Designing a minibinder against a Y3-like domain protein

The target is the glycan binding protein Y3-like domain-containing protein from Sordariomycetes.

Target sequence: MRSFACLLAGLTLVLGKCHTSGAEWATQRTFALTKAREVCELKFSINRWSAGEALGACYNLDSTKKVDLVLERISTGDDEREISVDECFDGFQKEINGCDQGGVSSYTNWKYSGDANAGQCNADN

Starting binder sequence: MTQQEKQERKDREETIKQAKKEANEKVAELRSSGQKEEAKRSKKIFKIVIEWIEKNPEKYIAFMRQVKEQAEGKKNQ

The predicted pose of the binder on its target:
């Protein structure tokens, strides 16, 4: 078995794109990073991912903007995959730190979207 | 130490310094707005995030340059 072909995905950028409109992180970039860490710990890393499954979360950053975080398993197969907290966070921090308005990047197994948007998250309460 | 290595070290130090500044300001903001539990929780997670940046300089610096180069190309279009 040649496990080296898995590329440990965090290093192989397949497609990356920064948003060119919408809100900017500005002074809230590091706070957005804490929300990425949080959703990785509480939601994305505890999930078992089927091919094509996407999950998201929204967090308010300040009175004018929010962060939308989406993780999608883009590799194929009938198996379920897990993602460690560190790999999950690394994927999102690249969109948050690498793109002033957020971005979306696809790797071998995962697609990460970290997006700065105006407004506040919708809440059921 | 090469000139490239000196610049990468400076870039990392500036990134960490900025992250610490933003963390301190956000915690103070949350406290002043009456969000004491969110401030306490955020302070703990800020420490984790900053520690991650400090421990993973190769992942951080290399990716930042790659994505910045793509964004600059798009802005010129």
């Amino acid at each position: 078995m040649r496990s080296f072909a898995c590329l440990l995905a965090g290093l192989t950028l397949v497609l990356g794109k920064c948003h060119t409109s919408g809100a900017e992180w500005a002074t809230q970039r590091t706070f957005a990073l804490t929300k990425a860490r949080e959703v990785c710990e509480l939601k994305f890393s505890i999930n078992r991912w089927s091919a094509g499954e996407a999950l998201g979360a929204c967090y308010n950053l300040d009175s004018t903007k929010k962060v939308d975080l989406v993780l999608e398993r883009i590799s194929t197969g009938d198996d379920e995959r897990e993602i460690s907290v560190d790999e999950c966070f690394d994927g999102f921090q690249k969109e948050i730190n690498g793109c002033d308005q957020g971005g979306v990047s696809s790797y071998t197994n995962w697609k990460y979207s970290g997006d700065a948007n105006a407004g506040q998250c919708n809440a059921d309460n | 130490m090469t000139q490239q290595e000196k610049q990468e070290r400076k870039d990392r130090e500036e990134t960490i310094k900025q992250a610490k500044k933003e963390a301190n300001e956000k915690v103070a903001e949350l406290r002043s707005s009456g969000q004491k539990e969110e401030a306490k929780r955020s302070k703990k997670i800020f420490k984790i995030v900053i520690e991650w940046i400090e421990k993973n300089p190769e992942k951080y610096i290399a990716f930042m340059r790659q994505v910045k180069e793509q964004a600059e190309g798009k802005k010129n279009q």

All structures, and the effect of every replacement, are inferred from computer predictions rather than measured.

Trial 1. With the starting binder as the template, what comes of changing Thr15 to Phe and Ser33 to Gln in helix 1, and Val67 to Leu in helix 3?

Result: The design ranks higher and becomes the template. The pose shifts, and Phe15 lies against target Arg29 and Asn97, where threonine has no steady partner. Leu67 meets target Gly98 as valine does, while binder position 33 stays out of contact. The aromatic ring may help by burying more surface, but the three effects cannot be separated.

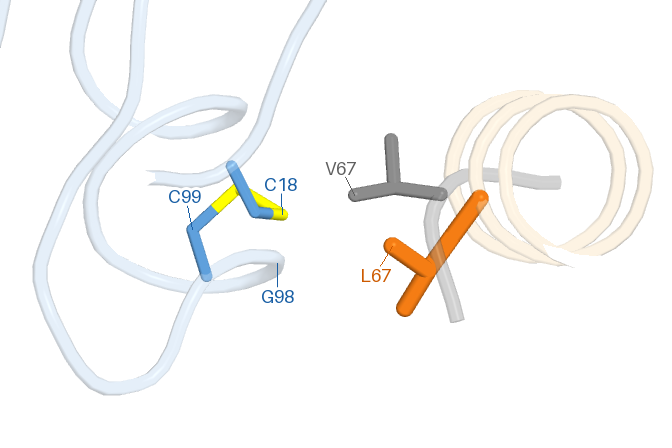
Val67 to Leu near target Cys18, Gly98 and Cys99, with the old side chain gray, the new one orange and target residues blue. Each close-up shows one of several predicted models, with close polar atoms joined by dashes; some don't hold up in repeat predictions, and the text doesn't count them.

Trial 2. What does Met1 to Gln do at the binder's amino terminus?

Result: It ranks higher, and Gln1 is carried forward. Neither side chain makes lasting contact with the target, so the contacts do not explain the gain.

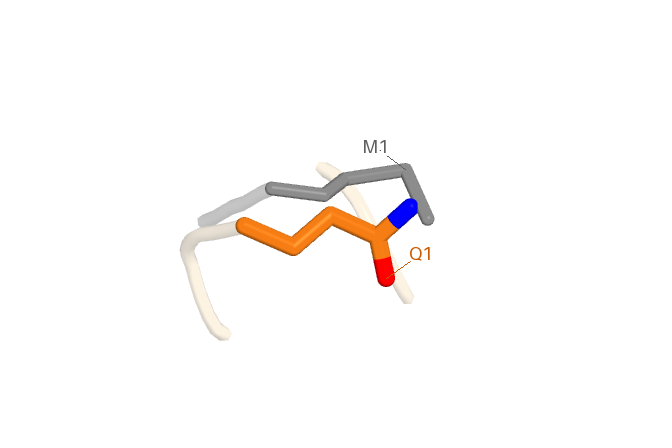
Met1 to Gln, with the old binder laid onto the new pose and no target residue close enough to draw.

Trial 3. How does the binder fare with Arg31 to Glu in helix 1 and Ile48 to Ala in helix 2?

Result: The pair ranks far lower and is dropped. Binder position 31 reverses its charge but has no steady target contact in either form. Ile48 rests against target Arg37, a contact that alanine loses. Either replacement could be responsible.

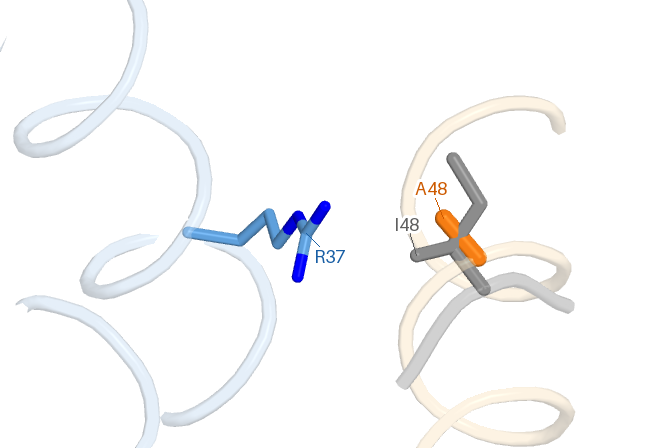
Ile48 to Ala beside target Arg37.

Trial 4. What happens with Ile48 to Ala alone?

Result: This too ranks far lower, so the template keeps Ile48. The contact with target Arg37 again disappears, and a new one between binder Ile45 and target Glu38 does not make up for it. Arginine has a long hydrocarbon stem beneath its charged tip, and isoleucine probably covers it in a way that a lone methyl group cannot.

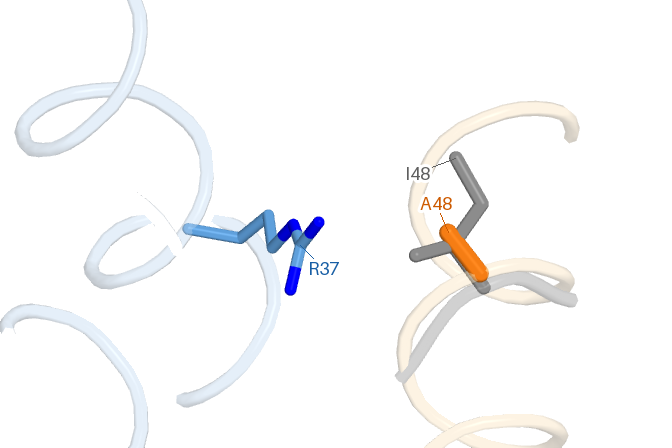
The single replacement Ile48 to Ala, with target Arg37.

Trial 5. What follows from Glu38 to Asp and Ser42 to Gly in helix 2, together with Gln70 to His in helix 3?

Result: The combination ranks far lower and is set aside. The shorter Asp38 loses glutamate's salt bridge to target Lys35, and Gly42 loses serine's faint touch on target Phe31. His70 leans on target Leu13, giving up glutamine's hydrogen bonds to the backbone of target Val14 and Gly16. The pose moves, and the salt bridge from binder Lys59 to target Asp90 also breaks. Lost charge pairs and glycine's tendency to loosen a helix are both plausible causes.

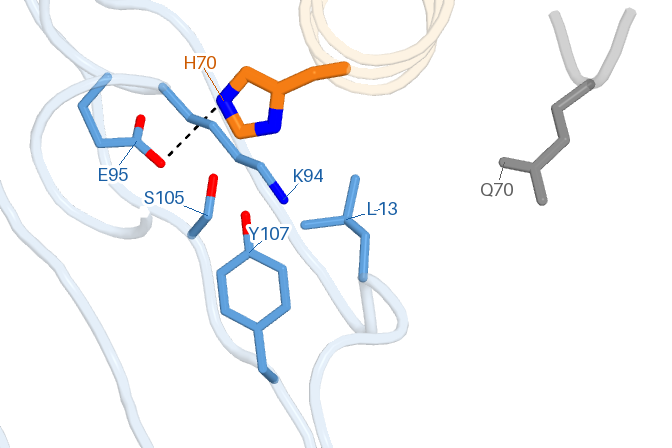
Gln70 to His near target Leu13, Lys94 and Glu95, with the old binder laid onto the new pose.

Trial 6. Where do Ile45 to Ser and Val49 to Tyr, both in helix 2, leave the design?

Result: It ranks far lower than the template, which stands. Ile45 covers target Thr34 and Arg37, whereas serine reaches only Thr34. Tyr49 keeps valine's contacts with target Leu33 and Phe89 but exchanges Thr34 and Arg37 for Thr30. The binder shifts, and helix 1 loses contacts with target Arg29 and Thr30. Shrinking one side chain while enlarging its neighbour probably spoils the fit.

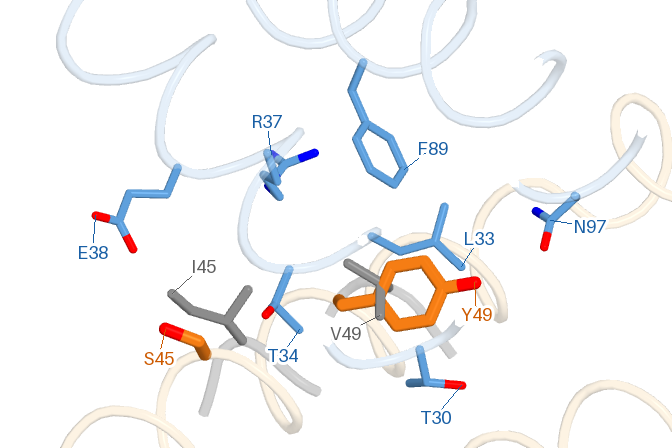
Val49 to Tyr and Ile45 to Ser among target Thr30, Leu33, Thr34, Arg37 and Phe89.

Trial 7. What is the effect of Ser42 to Thr in helix 2?

Result: With one added methyl group, the design ranks far lower, and Ser42 stays. Serine only grazes target Phe31, while threonine sits against it. Elsewhere, binder Glu22 and Gln70 lose hydrogen bonds to the backbone of target Arg29 and Gly16, respectively. The branched side chain may crowd this spot, though the contacts leave the size of the drop unclear.

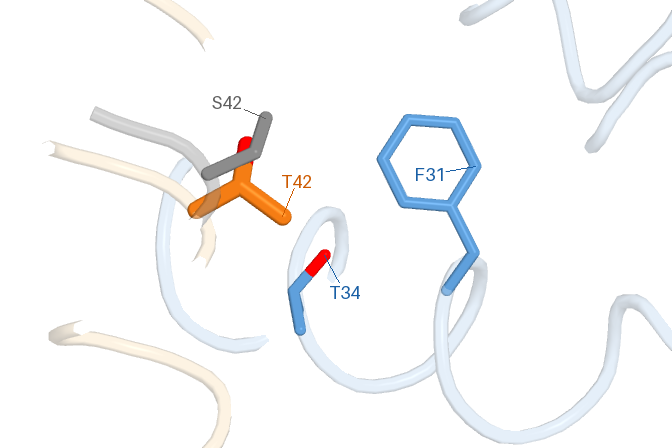
Ser42 to Thr beside target Phe31 and Thr34.

Trial 8. How does Glu22 to Phe, in helix 1, compare with the template?

Result: It ranks far lower and is discarded. Glu22 hydrogen-bonds to the backbone of target Arg29 and Thr30 and to the Thr30 side chain. Phenylalanine touches target Thr27, Gln28 and Phe31 but forms none of these bonds, and in the shifted pose binder Phe15 loses its partners. A carboxylate likely suits this site because a target helix begins here, leaving backbone NH groups in need of an acceptor.

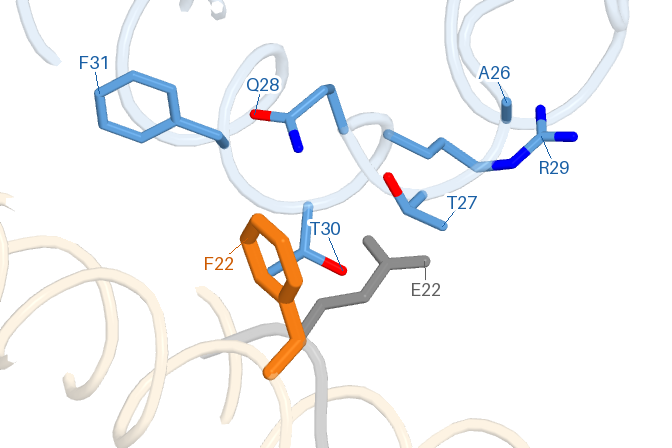
Glu22 to Phe along the target stretch from Ala26 to Phe31.

Trial 9. What comes of Arg12 to Phe in helix 1 with Ile53 to Tyr in helix 2?

Result: This design ranks higher, and both replacements enter the template. Ile53 only brushes target Leu33 and Asn97, whereas tyrosine lies against target Phe89 and Gln93 and hydrogen-bonds to Gln93 and Asn97. Binder Lys59 and Met64 also gain contacts with that patch. Position 12 has no steady partner before or after, so Tyr53 seems the likelier contributor, although it is not tested alone.

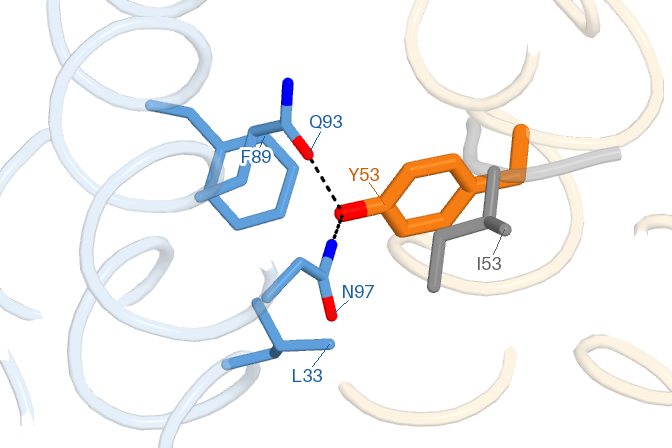
Ile53 to Tyr among target Leu33, Phe89, Gln93 and Asn97.

Trial 10. What does Arg41 to Tyr do in helix 2?

Result: The rank is about the same, and the template keeps Arg41. Tyrosine removes a positive charge near target Lys35 and hydrogen-bonds to target Glu38. However, binder Ile45 loses its contact with that glutamate, and binder Leu67 parts from target Leu15. The gains and losses may cancel.

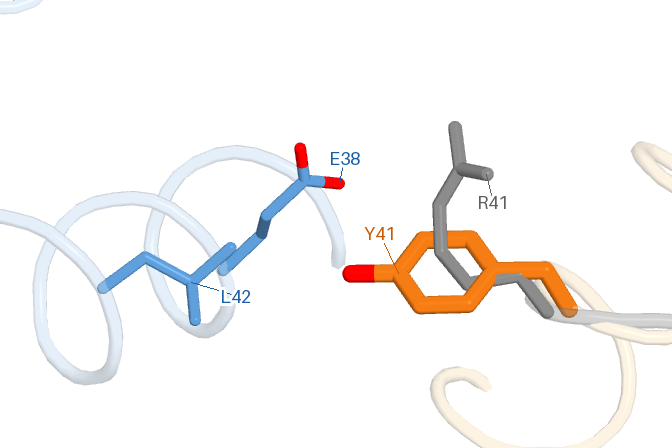
Arg41 to Tyr near target Glu38 and Leu42.

Trial 11. How does Thr2 to Ser fare at the start of helix 1?

Result: It ranks about level with the template and is not adopted. Neither small polar residue engages the target. A hydrogen bond appears between binder Trp52 and target Asp86, without evident benefit.

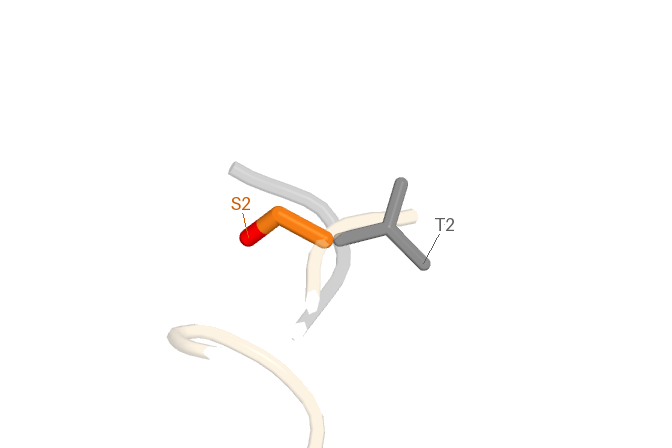
Thr2 to Ser, with no target residue near enough to show.

Trial 12. What happens on changing Tyr53 to Phe in helix 2?

Result: The ranking hardly moves, so Tyr53 remains. Phenylalanine keeps the ring against target Phe89 and Gln93 but lacks the hydrogen bonds to Gln93 and Asn97. This suggests that the ring matters more than the hydroxyl, although a new bond from binder Trp52 to target Asp86 could be compensating.

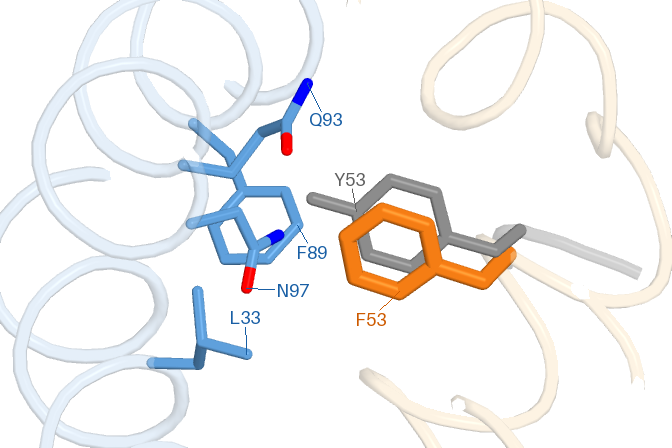
Tyr53 to Phe among target Leu33, Phe89, Gln93 and Asn97.

Trial 13. What follows from one replacement in each helix: Ala19 to Asn, Trp52 to Met and Leu67 to Phe?

Result: Together they rank far lower, and none is kept. Asn19 adds a hydrogen bond to target Thr30, which alanine simply touches. Trp52 spans target Phe89, Asp90 and Gln93, but methionine reaches only Phe89. Phe67 keeps target Gly98 and loses Leu15. The pose changes, with binder Ile48 leaving target Arg37 and binder Val49 leaving target Leu33 and Thr34. Losing the broad tryptophan ring is a plausible cause, but the other replacements may share the blame.

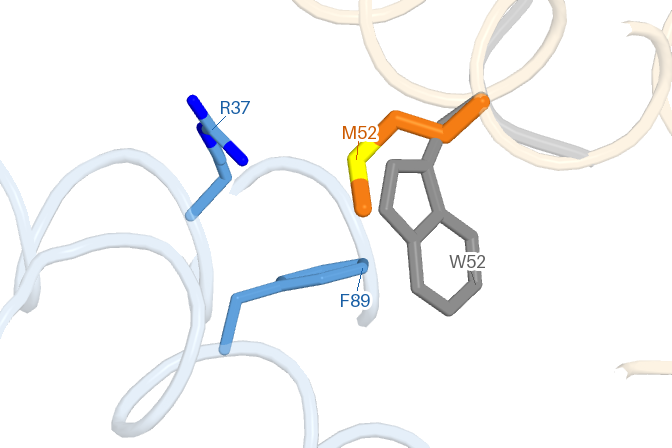
Trp52 to Met near target Arg37 and Phe89, with the old binder laid onto the new pose.

Trial 14. Where does Phe15 to His, in helix 1, place the design?

Result: It ranks about the same, leaving the template as it is. Phenylalanine rests on target Asn97, which the smaller, more polar histidine only skims, and binder Leu67 loses touch with target Leu15. Close packing at these two spots appears dispensable.

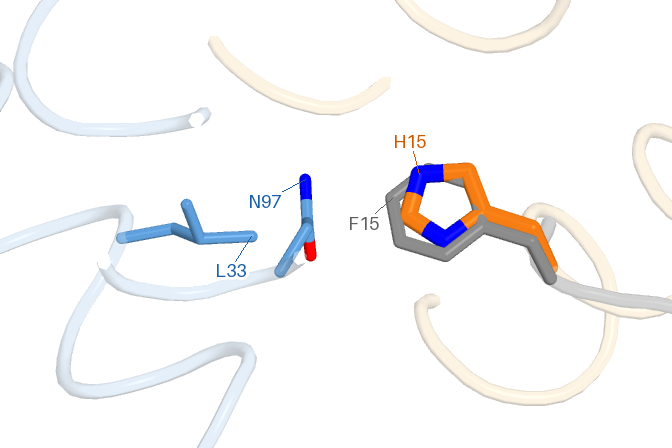
Phe15 to His beside target Leu33 and Asn97.

Trial 15. What is the effect of Glu22 to Leu and Lys26 to Asn, a turn apart in helix 1?

Result: The design ranks lower, and both are dropped. Leu22 touches target Thr30 and Phe31 but cannot supply glutamate's hydrogen bonds. Asn26 stays against target Phe31 yet loses the longer lysine's bonds to target Gln28 and the Leu61 backbone. The salt bridge from binder Glu38 to target Lys35 also goes. The drop fits a need for an acceptor at position 22, though position 26 may contribute.

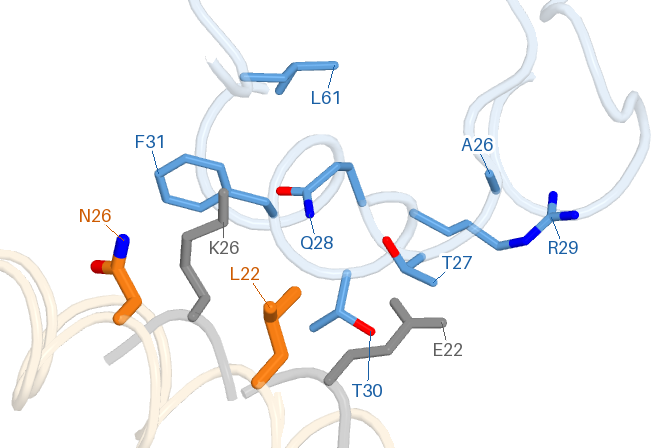
Glu22 to Leu and Lys26 to Asn near target Gln28, Arg29, Thr30, Phe31 and Leu61.

Trial 16. How does Tyr53 to Phe fare when joined by Ala71 to Ser in helix 3?

Result: The pair ranks roughly even with the template and is not carried forward. Phe53 again keeps the packing with target Phe89 and Gln93 without tyrosine's hydrogen bonds, and binder position 71 has no steady partner either way. This time Trp52 gains no bond, which strengthens the inference that the hydroxyl is optional.

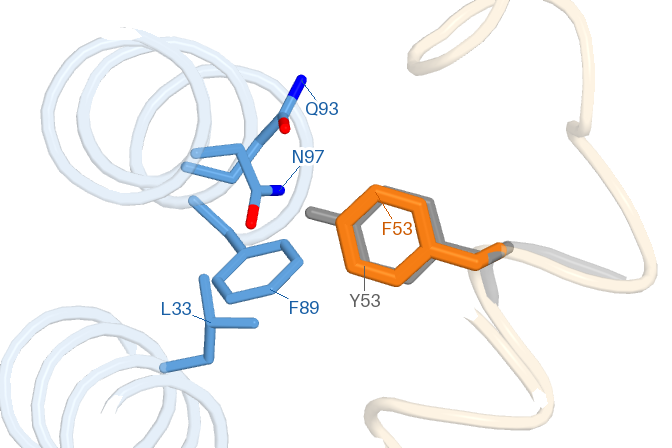
Tyr53 to Phe, shown with target Leu33, Phe89, Gln93 and Asn97.

Trial 17. What comes of Ala19 to Val in helix 1, Val49 to Asn in helix 2 and Ala71 to Ser in helix 3?

Result: The rank is essentially unchanged, and the template stays. Val19 touches target Thr30 more lightly than alanine does, and Ser71 remains out of contact. Asn49 gives up valine's packing against target Leu33 and Thr34, but stays on Arg37 and Phe89 and hydrogen-bonds to Arg37 and the Leu33 backbone. A compact polar residue seems tolerable here when it finds partners.

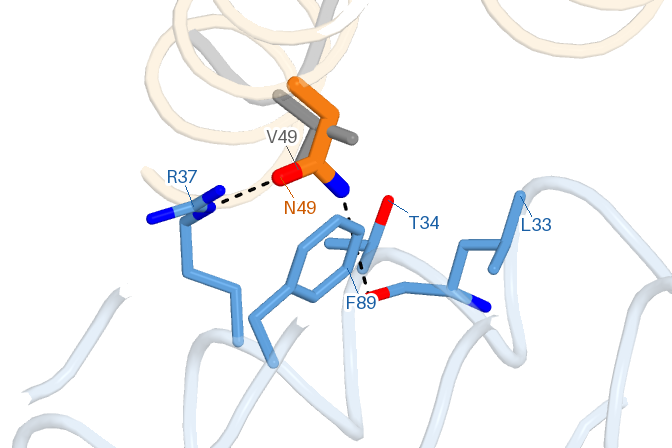
Val49 to Asn among target Leu33, Thr34, Arg37 and Phe89.

The best design overall is the template from trial 9, which ranks far higher than the start and has a confidently predicted interface. It carries Met1 to Gln, Arg12 to Phe, Thr15 to Phe, Ser33 to Gln, Ile53 to Tyr and Val67 to Leu.

Final binder sequence: QTQQEKQERKDFEEFIKQAKKEANEKVAELRSQGQKEEAKRSKKIFKIVIEWYEKNPEKYIAFMRQLKEQAEGKKNQ

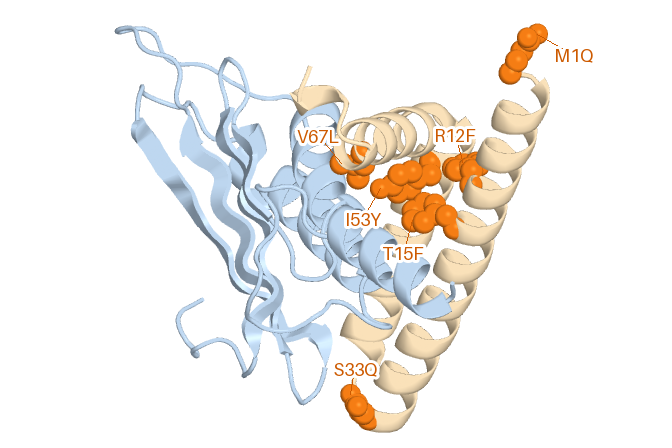
The whole final complex, with the target pale blue, the binder pale orange and the side chains that differ from the start as orange spheres.

The predictions favor a binder whose helix 2 covers two target helices with nonpolar side chains. Binder Ile45, Phe46 and Ile48 lie along the target from Thr30 to Glu38, and position 48 needs enough bulk to reach Arg37. Position 49 suits a compact residue, valine or apparently asparagine. Trp52 and an aromatic ring at position 53, either Tyr or Phe, cover target Phe89 and Gln93, while binder Phe15, Phe63, Met64 and Leu67 extend the packing around target Asn97 and Gly98.

Among polar contacts, the predictions most clearly favor binder Glu22 bonding to the start of the target helix at Arg29 and Thr30. Combined replacements also suggest keeping binder Lys26 and Glu38, which are long enough to reach target Gln28 and Lys35, respectively. The changes to avoid are a hydrophobic residue at binder position 22, threonine at 42 and alanine at 48. With less certainty, so are smaller side chains at 45 or 52 and a large ring at 49.